# Refining an antibody Fv against a mycobacterial DUF2795 protein

The target is a DUF2795 domain-containing protein from Mycobacterium, possibly just one domain of it.

Target sequence: MIASTTRSQLHHCLNAVDFPANKDDLITAAVRSRCDDDTVHALQAVEPATYNNAEQVLAQASIVDPPDTGTAARSQARPEPQG

Starting Fv: VH: DVQLQESGPSLVKPSQTLSLTCSVTGDSINNRRWSWIRKFPGNRLEYMGYVGNERGTNYNPSLKSRISITRDTSKNQYYLDLNSVTTEDTATYYCANSGDSYWGQGTLVTVSA VL: DIVLTQSPATLSVTPGNSVSLSCRASQSILELAHWYQQKSHESPRLLIKFANIQGSGIPSRFSGSGSGTDFTLSINSVETEDFGMYFCQQINTYPNTFGGGTKLEIK

Structure prediction before any mutation:
């Protein structure tokens, strides 16, 4: 996989960021906070833009885990019996 | 594209205040941190400080008692005031966008009696 | 303040040859180092950010490496427009500081 991070790690890493922030502000804050290399690399891949909050950053970053949307009925890794 | 332009006097007498203006086009001054940097004779660069969008100002401790960096959103400008100058303050002064590659052309300020 | 020591102070090179410029920090600055080029009568131009990321519009012959305290700017196949001053900068610990510069000149 291309350099990517988890939603939880990225969100935690952005806690020190004062928004609005540009891409370089995000990278600087992440490095100063000693975020892991995968999280820093994921931030290096976002679009160069002004971000107004952490959710905008999360929407652009390469995330390895699926978003938790609250429709997780059973923890099944395979297709449901009907499909 | 962001563009920065310094303006102000080229000659200032010792003990006076050096006052410079940076005019910014291509972005709102509230969207970024904006810096002043100076280059002394002999090619030594000094980061003087910045004014930010939410964190206020941050000054080089060596200048903290003499420096003020302020902004005017309505004019999209930011300013340097350096008090009590001496001949040691003779330098080329640059405004710059911290963290990005945009720099003004620079303005030489000579402090001389 | 973090002191950045650049070496050599002057580097003479024949166009077409490759060079490396050194920047050493007095304490760790992680990957928070930038490199600037400044030609005569011009403003500094960002070449490399965060130790190894090329700035916008910078030719591929410029590359950076290093972390911690030792950083290198490499120029593969120097061109005549590359002559001038090169400065490293650290942004890890305020106040941001610059190295003393390396002058790249024609041999």

All structures and binding outcomes here are computed; none comes from an experiment. Antibody residues are marked HC (heavy chain) or LC (light chain) and numbered sequentially along each chain; unmarked residues are the target's.

The starting Fv sits mainly against a helical stretch of the target. At its acidic end, HC Arg33 forms a salt bridge with Asp25, and the framework residue LC Lys49 forms one with Asp24. LC Phe50 packs on Asp24 and Ile27, LC Leu32 on Thr28 and Val31, and LC Leu30 on Val31. The LC Ile91 backbone hydrogen-bonds to Arg32, while LC Ile53 rests against Gln44. This design is our first reference, the best so far, on which each step's swaps are made.

## Step 1

HC Asn53Gln + LC Lys49Glu + LC Phe50Ala leaves the Fv a weaker predicted binder, with no reliable pose. HC Asn53 only grazes Pro20, but the LC swaps put an acid where lysine pairs with Asp24 and remove the ring covering Ile27. Either could hurt, though the three swaps cannot be separated.

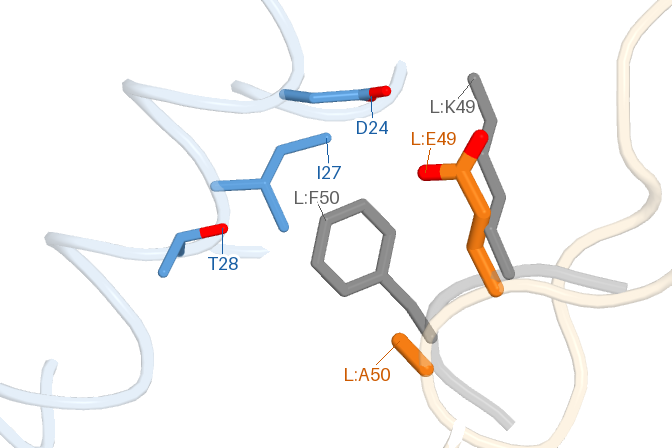
LC Phe50Ala and LC Lys49Glu overlaid on the earlier pose near Asp24, Ile27 and Thr28, with old side chains gray, new ones orange and target residues blue. These views use one predicted model apiece and draw its polar contacts as dashes; the description keeps to bonds found in a majority of the models.

## Step 2

With LC Leu32Trp, the Fv is predicted to hold the target less firmly. This CDR-L1 leucine lies against Thr28 and Val31, and the variant finds no convincing placement. An indole may not fit against the helix.

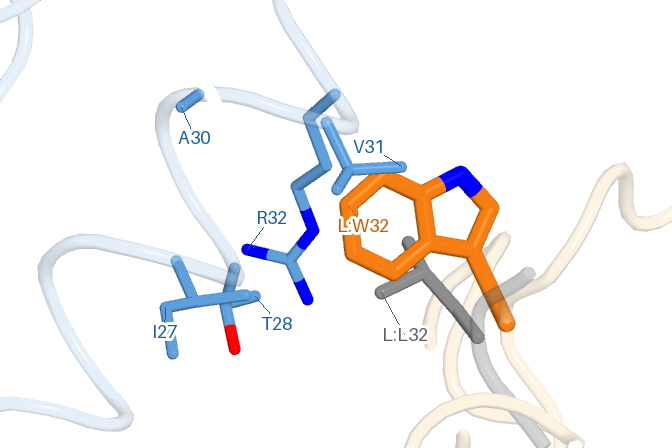
LC Leu32Trp overlaid on the earlier pose near Thr28, Val31 and Arg32.

## Step 3

For predicted binding, HC Arg33Ser is detrimental. Serine has neither the reach nor the charge to replace the CDR-H1 salt bridge to Asp25, which probably explains why the pose becomes uncertain.

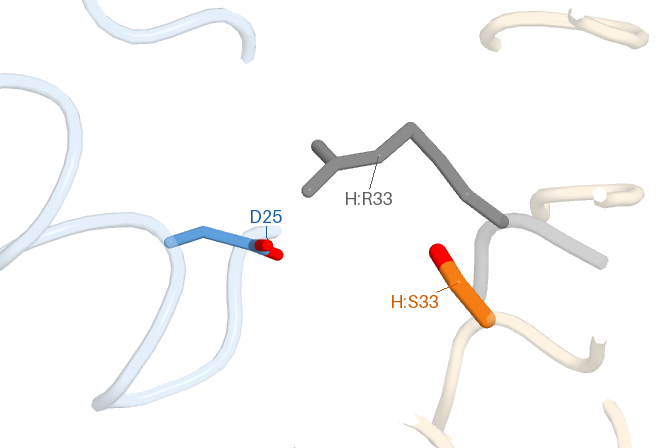
HC Arg33Ser shown with Asp25.

## Step 4

Given LC Lys49Leu, the variant is expected to fall short of the reference. Leucine offers hydrocarbon for packing but cannot pair with Asp24, and no dependable pose emerges. The lysine's charge seems to matter.

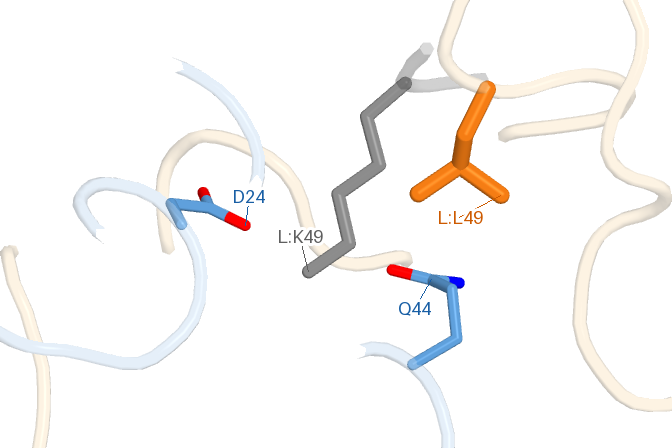
LC Lys49Leu shown with Asp24 and Gln44.

## Step 5

The Fv bearing HC Arg32His + HC Arg55Asn + LC Lys49Tyr is modelled to engage the target less tightly, without a settled pose. HC Arg32 only brushes Asn22, and HC Arg55 has no stable partner. Losing the Asp24 salt bridge again is the likeliest cause, though it is not isolated here.

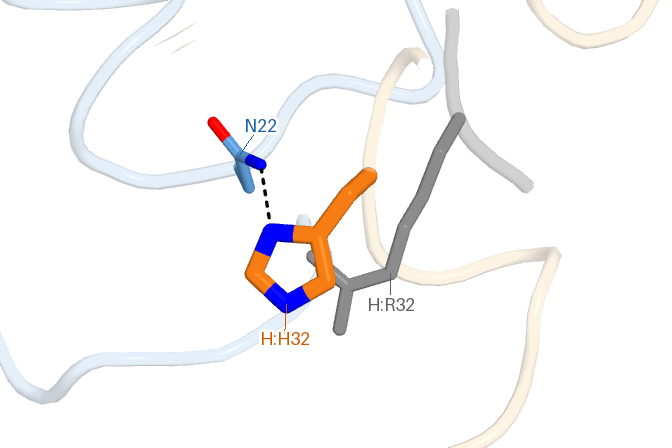
HC Arg32His shown with Asn22.

## Step 6

LC Tyr94Asp appears strongly beneficial to predicted binding. The CDR-L3 tyrosine makes no lasting contact, whereas aspartate forms a salt bridge with Arg32. Elsewhere, HC Asn31 now packs on Thr50, and the backbones of HC Asn53 and HC Glu54 hydrogen-bond to Asp18. The new charge pair may steady the whole Fv. This variant becomes the reference.

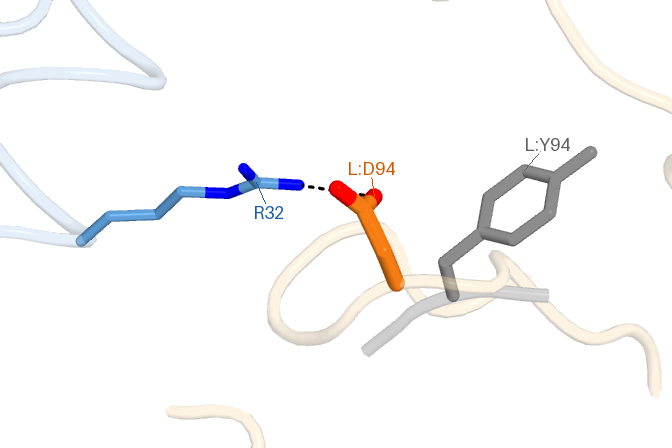
LC Tyr94Asp shown with Arg32.

## Step 7

HC Gly99Arg leaves the Fv a much weaker predicted binder. The CDR-H3 glycine hardly reaches Asp24; arginine packs on Asp24 and Thr28 and bridges to Asp25, while LC Leu32 loses its packing on Arg32. These contacts do not explain so large a drop.

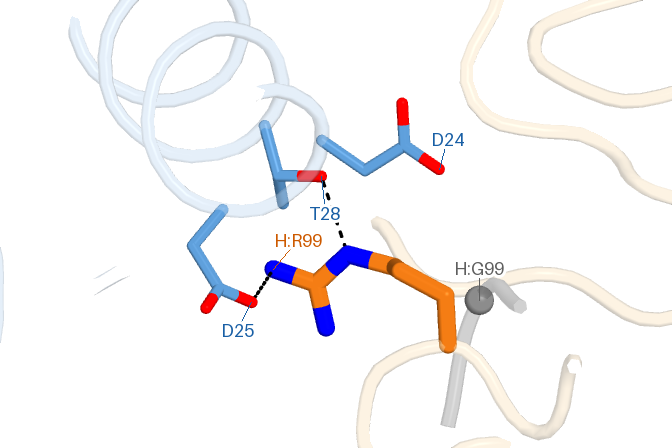
HC Gly99Arg shown with Asp24, Asp25 and Thr28.

## Step 8

With HC Gly56Asn, the Fv is expected to hold the target less firmly. Where the CDR-H2 glycine has no regular contact, asparagine hydrogen-bonds to the Phe19 backbone, and the pose shifts. New contacts form, including HC Tyr50 to Asp18, but HC Asn53 and HC Glu54 lose their backbone bonds to Asp18, and HC Asn53 its bond to Pro20. The exchange is apparently a poor one.

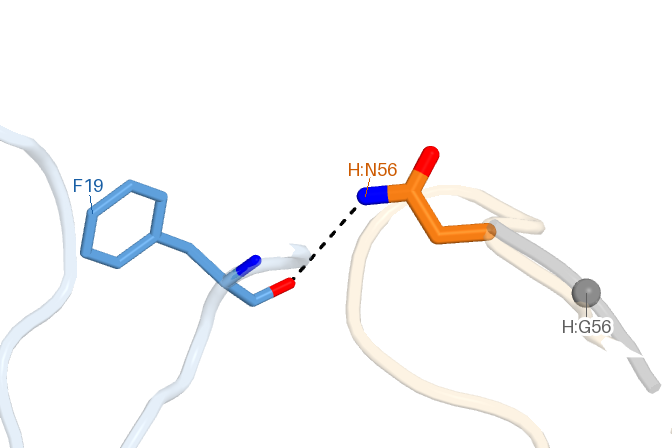
HC Gly56Asn shown with Phe19.

## Step 9

For computed binding, HC Arg32Glu is detrimental. Like the arginine, glutamate only skims Asn22, now also brushing Thr50. HC Ser98 gains a hydrogen bond to Asn22 and HC Arg55 a salt bridge to Asp18, but the backbones of HC residues 53 to 55 all release Asp18. The cost may therefore be indirect.

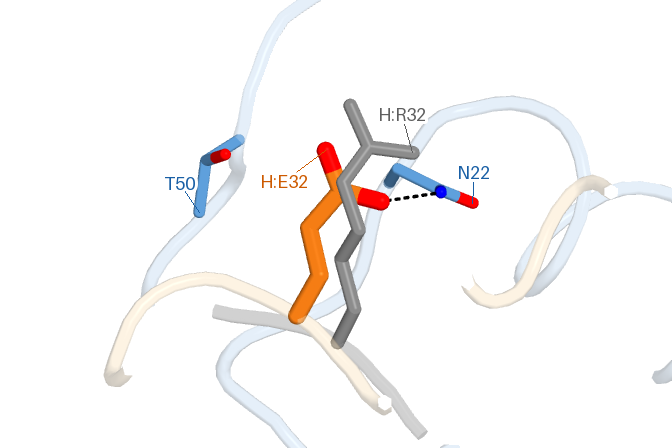
HC Arg32Glu shown with Asn22 and Thr50.

## Step 10

Given HC Gly52Lys + HC Asn53Met + LC Leu32Tyr, the variant is expected to fall far short of the reference, and its placement is unresolved. Lysine adds bulk beside Asp18, methionine removes the amide that bonds to the Pro20 backbone, and tyrosine replaces the leucine packed on Val31 and Arg32. Any of these could contribute.

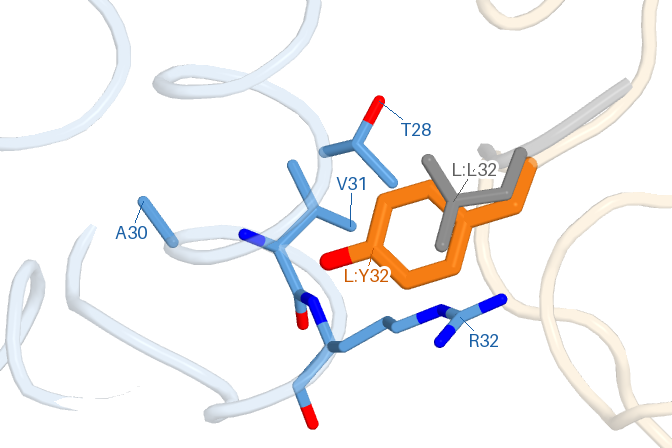
LC Leu32Tyr overlaid on the earlier pose near Thr28, Val31 and Arg32.

## Step 11

The Fv bearing LC Leu32Tyr alone is predicted to engage the target far less tightly, again with no trustworthy pose. This swap could thus account for the previous result. As with tryptophan, a ring seems ill suited to the surface around Val31.

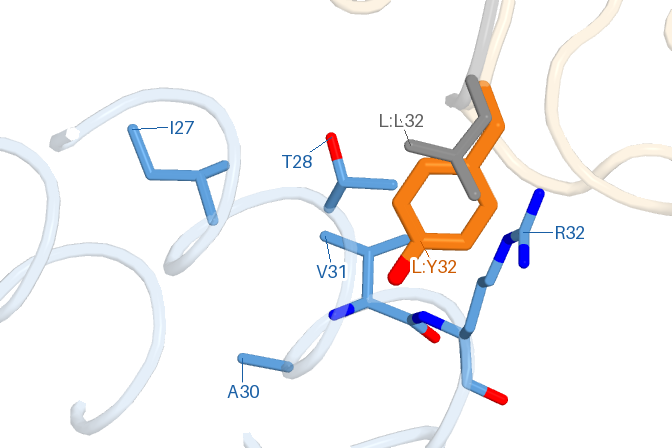
LC Leu32Tyr overlaid on the earlier pose near Ile27, Thr28, Val31 and Arg32.

## Step 12

HC Arg55Ser + HC Asp100Asn + LC Leu30Pro appears highly detrimental to modelled binding, leaving no clear pose. In the reference, HC Arg55 packs on Asp18 and bonds to it through its backbone, HC Asp100 hydrogen-bonds to Asn22, and LC Leu30 covers Val31. Neutralizing HC Asp100 should ease repulsion from nearby Asp24, while proline could distort CDR-L1, but their separate effects are unknown.

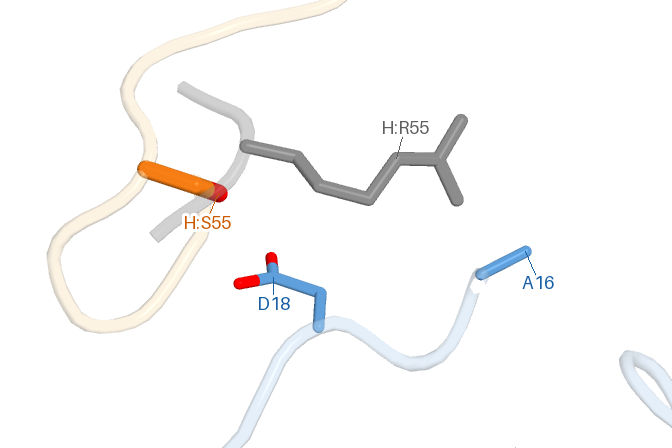
HC Arg55Ser overlaid on the earlier pose near Ala16 and Asp18.

## Step 13

LC Leu32Met leaves the Fv a far weaker predicted binder. Methionine packs on Thr28 and Val31 instead of Val31 and Arg32, and LC Asn96 gains a hydrogen bond to Arg32. That modest change hardly explains the loss. Since both rings and a flexible chain fare worse, leucine's compact, branched shape may be what counts.

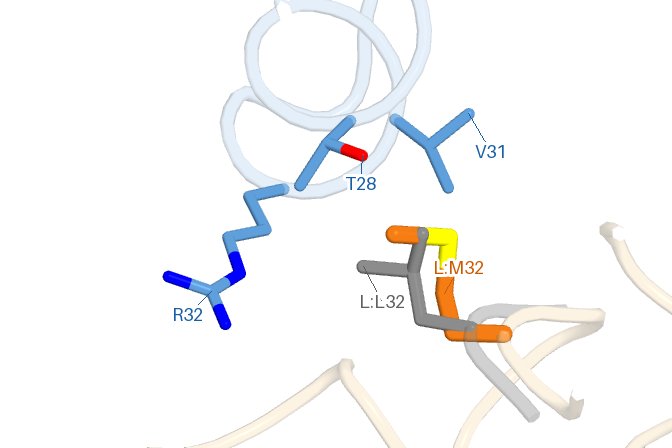
LC Leu32Met shown with Thr28, Val31 and Arg32.

## Step 14

With LC Asp94Gly, the Fv is predicted to hold the target much less firmly. The Arg32 salt bridge disappears, along with HC Asn31's packing on Thr50 and HC Asn53's bond to Pro20. This suggests that the gain in step 6 comes from the carboxylate, not merely from removing tyrosine.

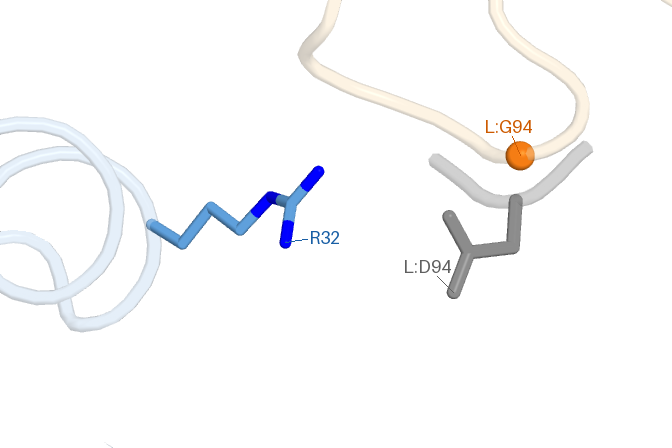
LC Asp94Gly shown with Arg32.

## Step 15

For predicted binding, HC Gly99His is roughly neutral, so the reference stays. Histidine packs on Asp25 and Thr28, which glycine does not, to no evident benefit. The site can take some bulk, so arginine's trouble may lie in its length or charge.

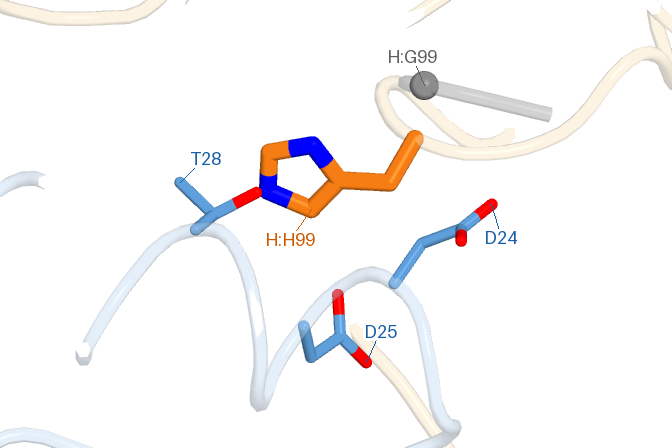
HC Gly99His shown with Asp24, Asp25 and Thr28.

## Step 16

Given HC Asp100Trp, the variant is expected to fall far below the reference. Tryptophan removes the like charge near Asp24, but gives up the Asn22 hydrogen bond and finds no partner of its own. The HC Asn31 contact with Thr50 and the HC Asn53 bond to Pro20 also go, suggesting a loosened heavy chain.

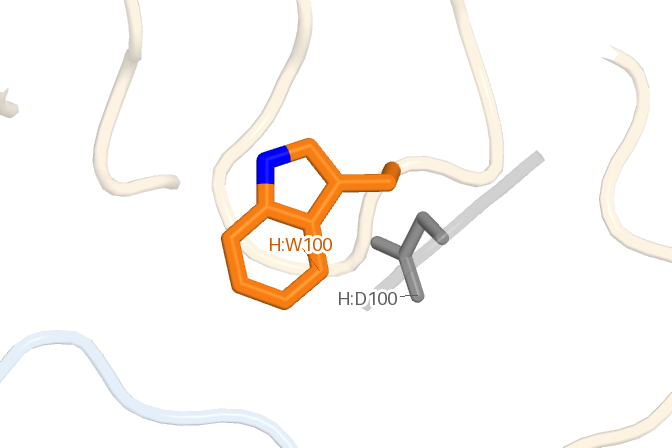
HC Asp100Trp, with the earlier Fv overlaid on the new pose and no target residue near enough to draw.

## Step 17

The Fv bearing LC Phe50Trp is modelled to engage the target less tightly. The CDR-L2 phenylalanine packs on Asp24, Ile27 and Thr28; tryptophan keeps the first two contacts and hydrogen-bonds to Thr28. However, LC Lys49 stops packing on Asp24, so the larger ring may crowd its neighbor.

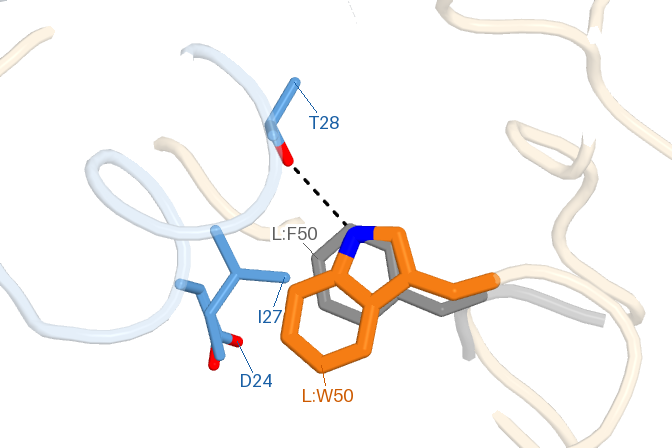
LC Phe50Trp shown with Asp24, Ile27 and Thr28.

## Step 18

HC Arg32Glu + LC Ile91Leu + LC Asn92Met appears beneficial to predicted binding and gives the new reference. HC Glu32 now hydrogen-bonds to Asn22, which the arginine only grazes, and so does the HC Ser98 backbone. Both CDR-L3 positions keep their backbone bonds to Arg32, although LC Leu32 stops packing on it. Because the glutamate alone does worse in step 9, the LC swaps seem to contribute, but the contacts do not show how.

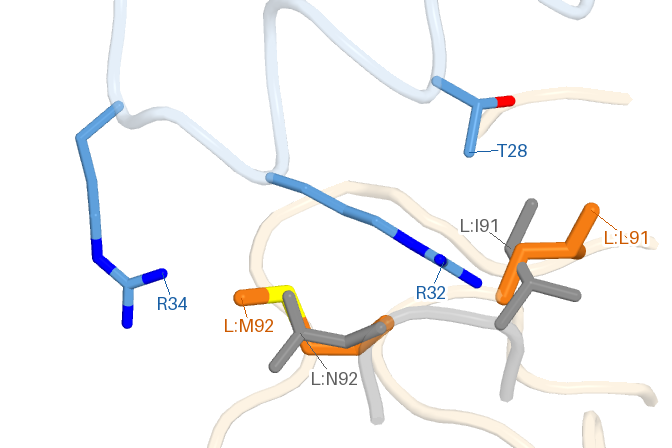
LC Ile91Leu and LC Asn92Met shown with Thr28, Arg32 and Arg34.

## The final design

The best design overall carries HC Arg32Glu + LC Ile91Leu + LC Asn92Met + LC Tyr94Asp. It is predicted to bind far better than the starting Fv, with a confidently modelled interface.

Final Fv: VH: DVQLQESGPSLVKPSQTLSLTCSVTGDSINNERWSWIRKFPGNRLEYMGYVGNERGTNYNPSLKSRISITRDTSKNQYYLDLNSVTTEDTATYYCANSGDSYWGQGTLVTVSA VL: DIVLTQSPATLSVTPGNSVSLSCRASQSILELAHWYQQKSHESPRLLIKFANIQGSGIPSRFSGSGSGTDFTLSINSVETEDFGMYFCQQLMTDPNTFGGGTKLEIK

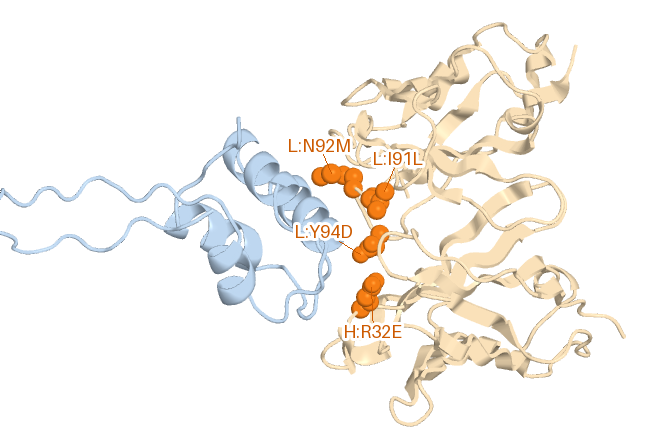
The whole final complex, with the target pale blue, the Fv pale orange and side chains that differ from the start as orange spheres.

## What this target wants

The predictions favor matching charges at both ends of the helical patch: LC Lys49 and HC Arg33 against Asp24 and Asp25, and LC Asp94 against Arg32, which the backbones of LC residues 91 and 92 also hold. Between them, they favor moderately sized hydrophobic side chains, with LC Phe50 over Ile27 and LC Leu32 over Thr28 and Val31, flanked by LC Leu30.

Along the target's loops, the favored arrangement is largely polar: HC Asn53 at Asp18 and Pro20, HC Asn31 at Thr50, and HC Ser98 and HC Glu32 at Asn22, the glutamate only alongside the CDR-L3 swaps. Glycine is preferred to asparagine at HC 56.

The predictions argue against removing any of those three charge pairs, putting rings or methionine at LC 32, placing tryptophan at LC 50 or HC 100, or introducing arginine at HC 99. An added contact is not enough on its own, since several swaps gain one and still weaken predicted binding.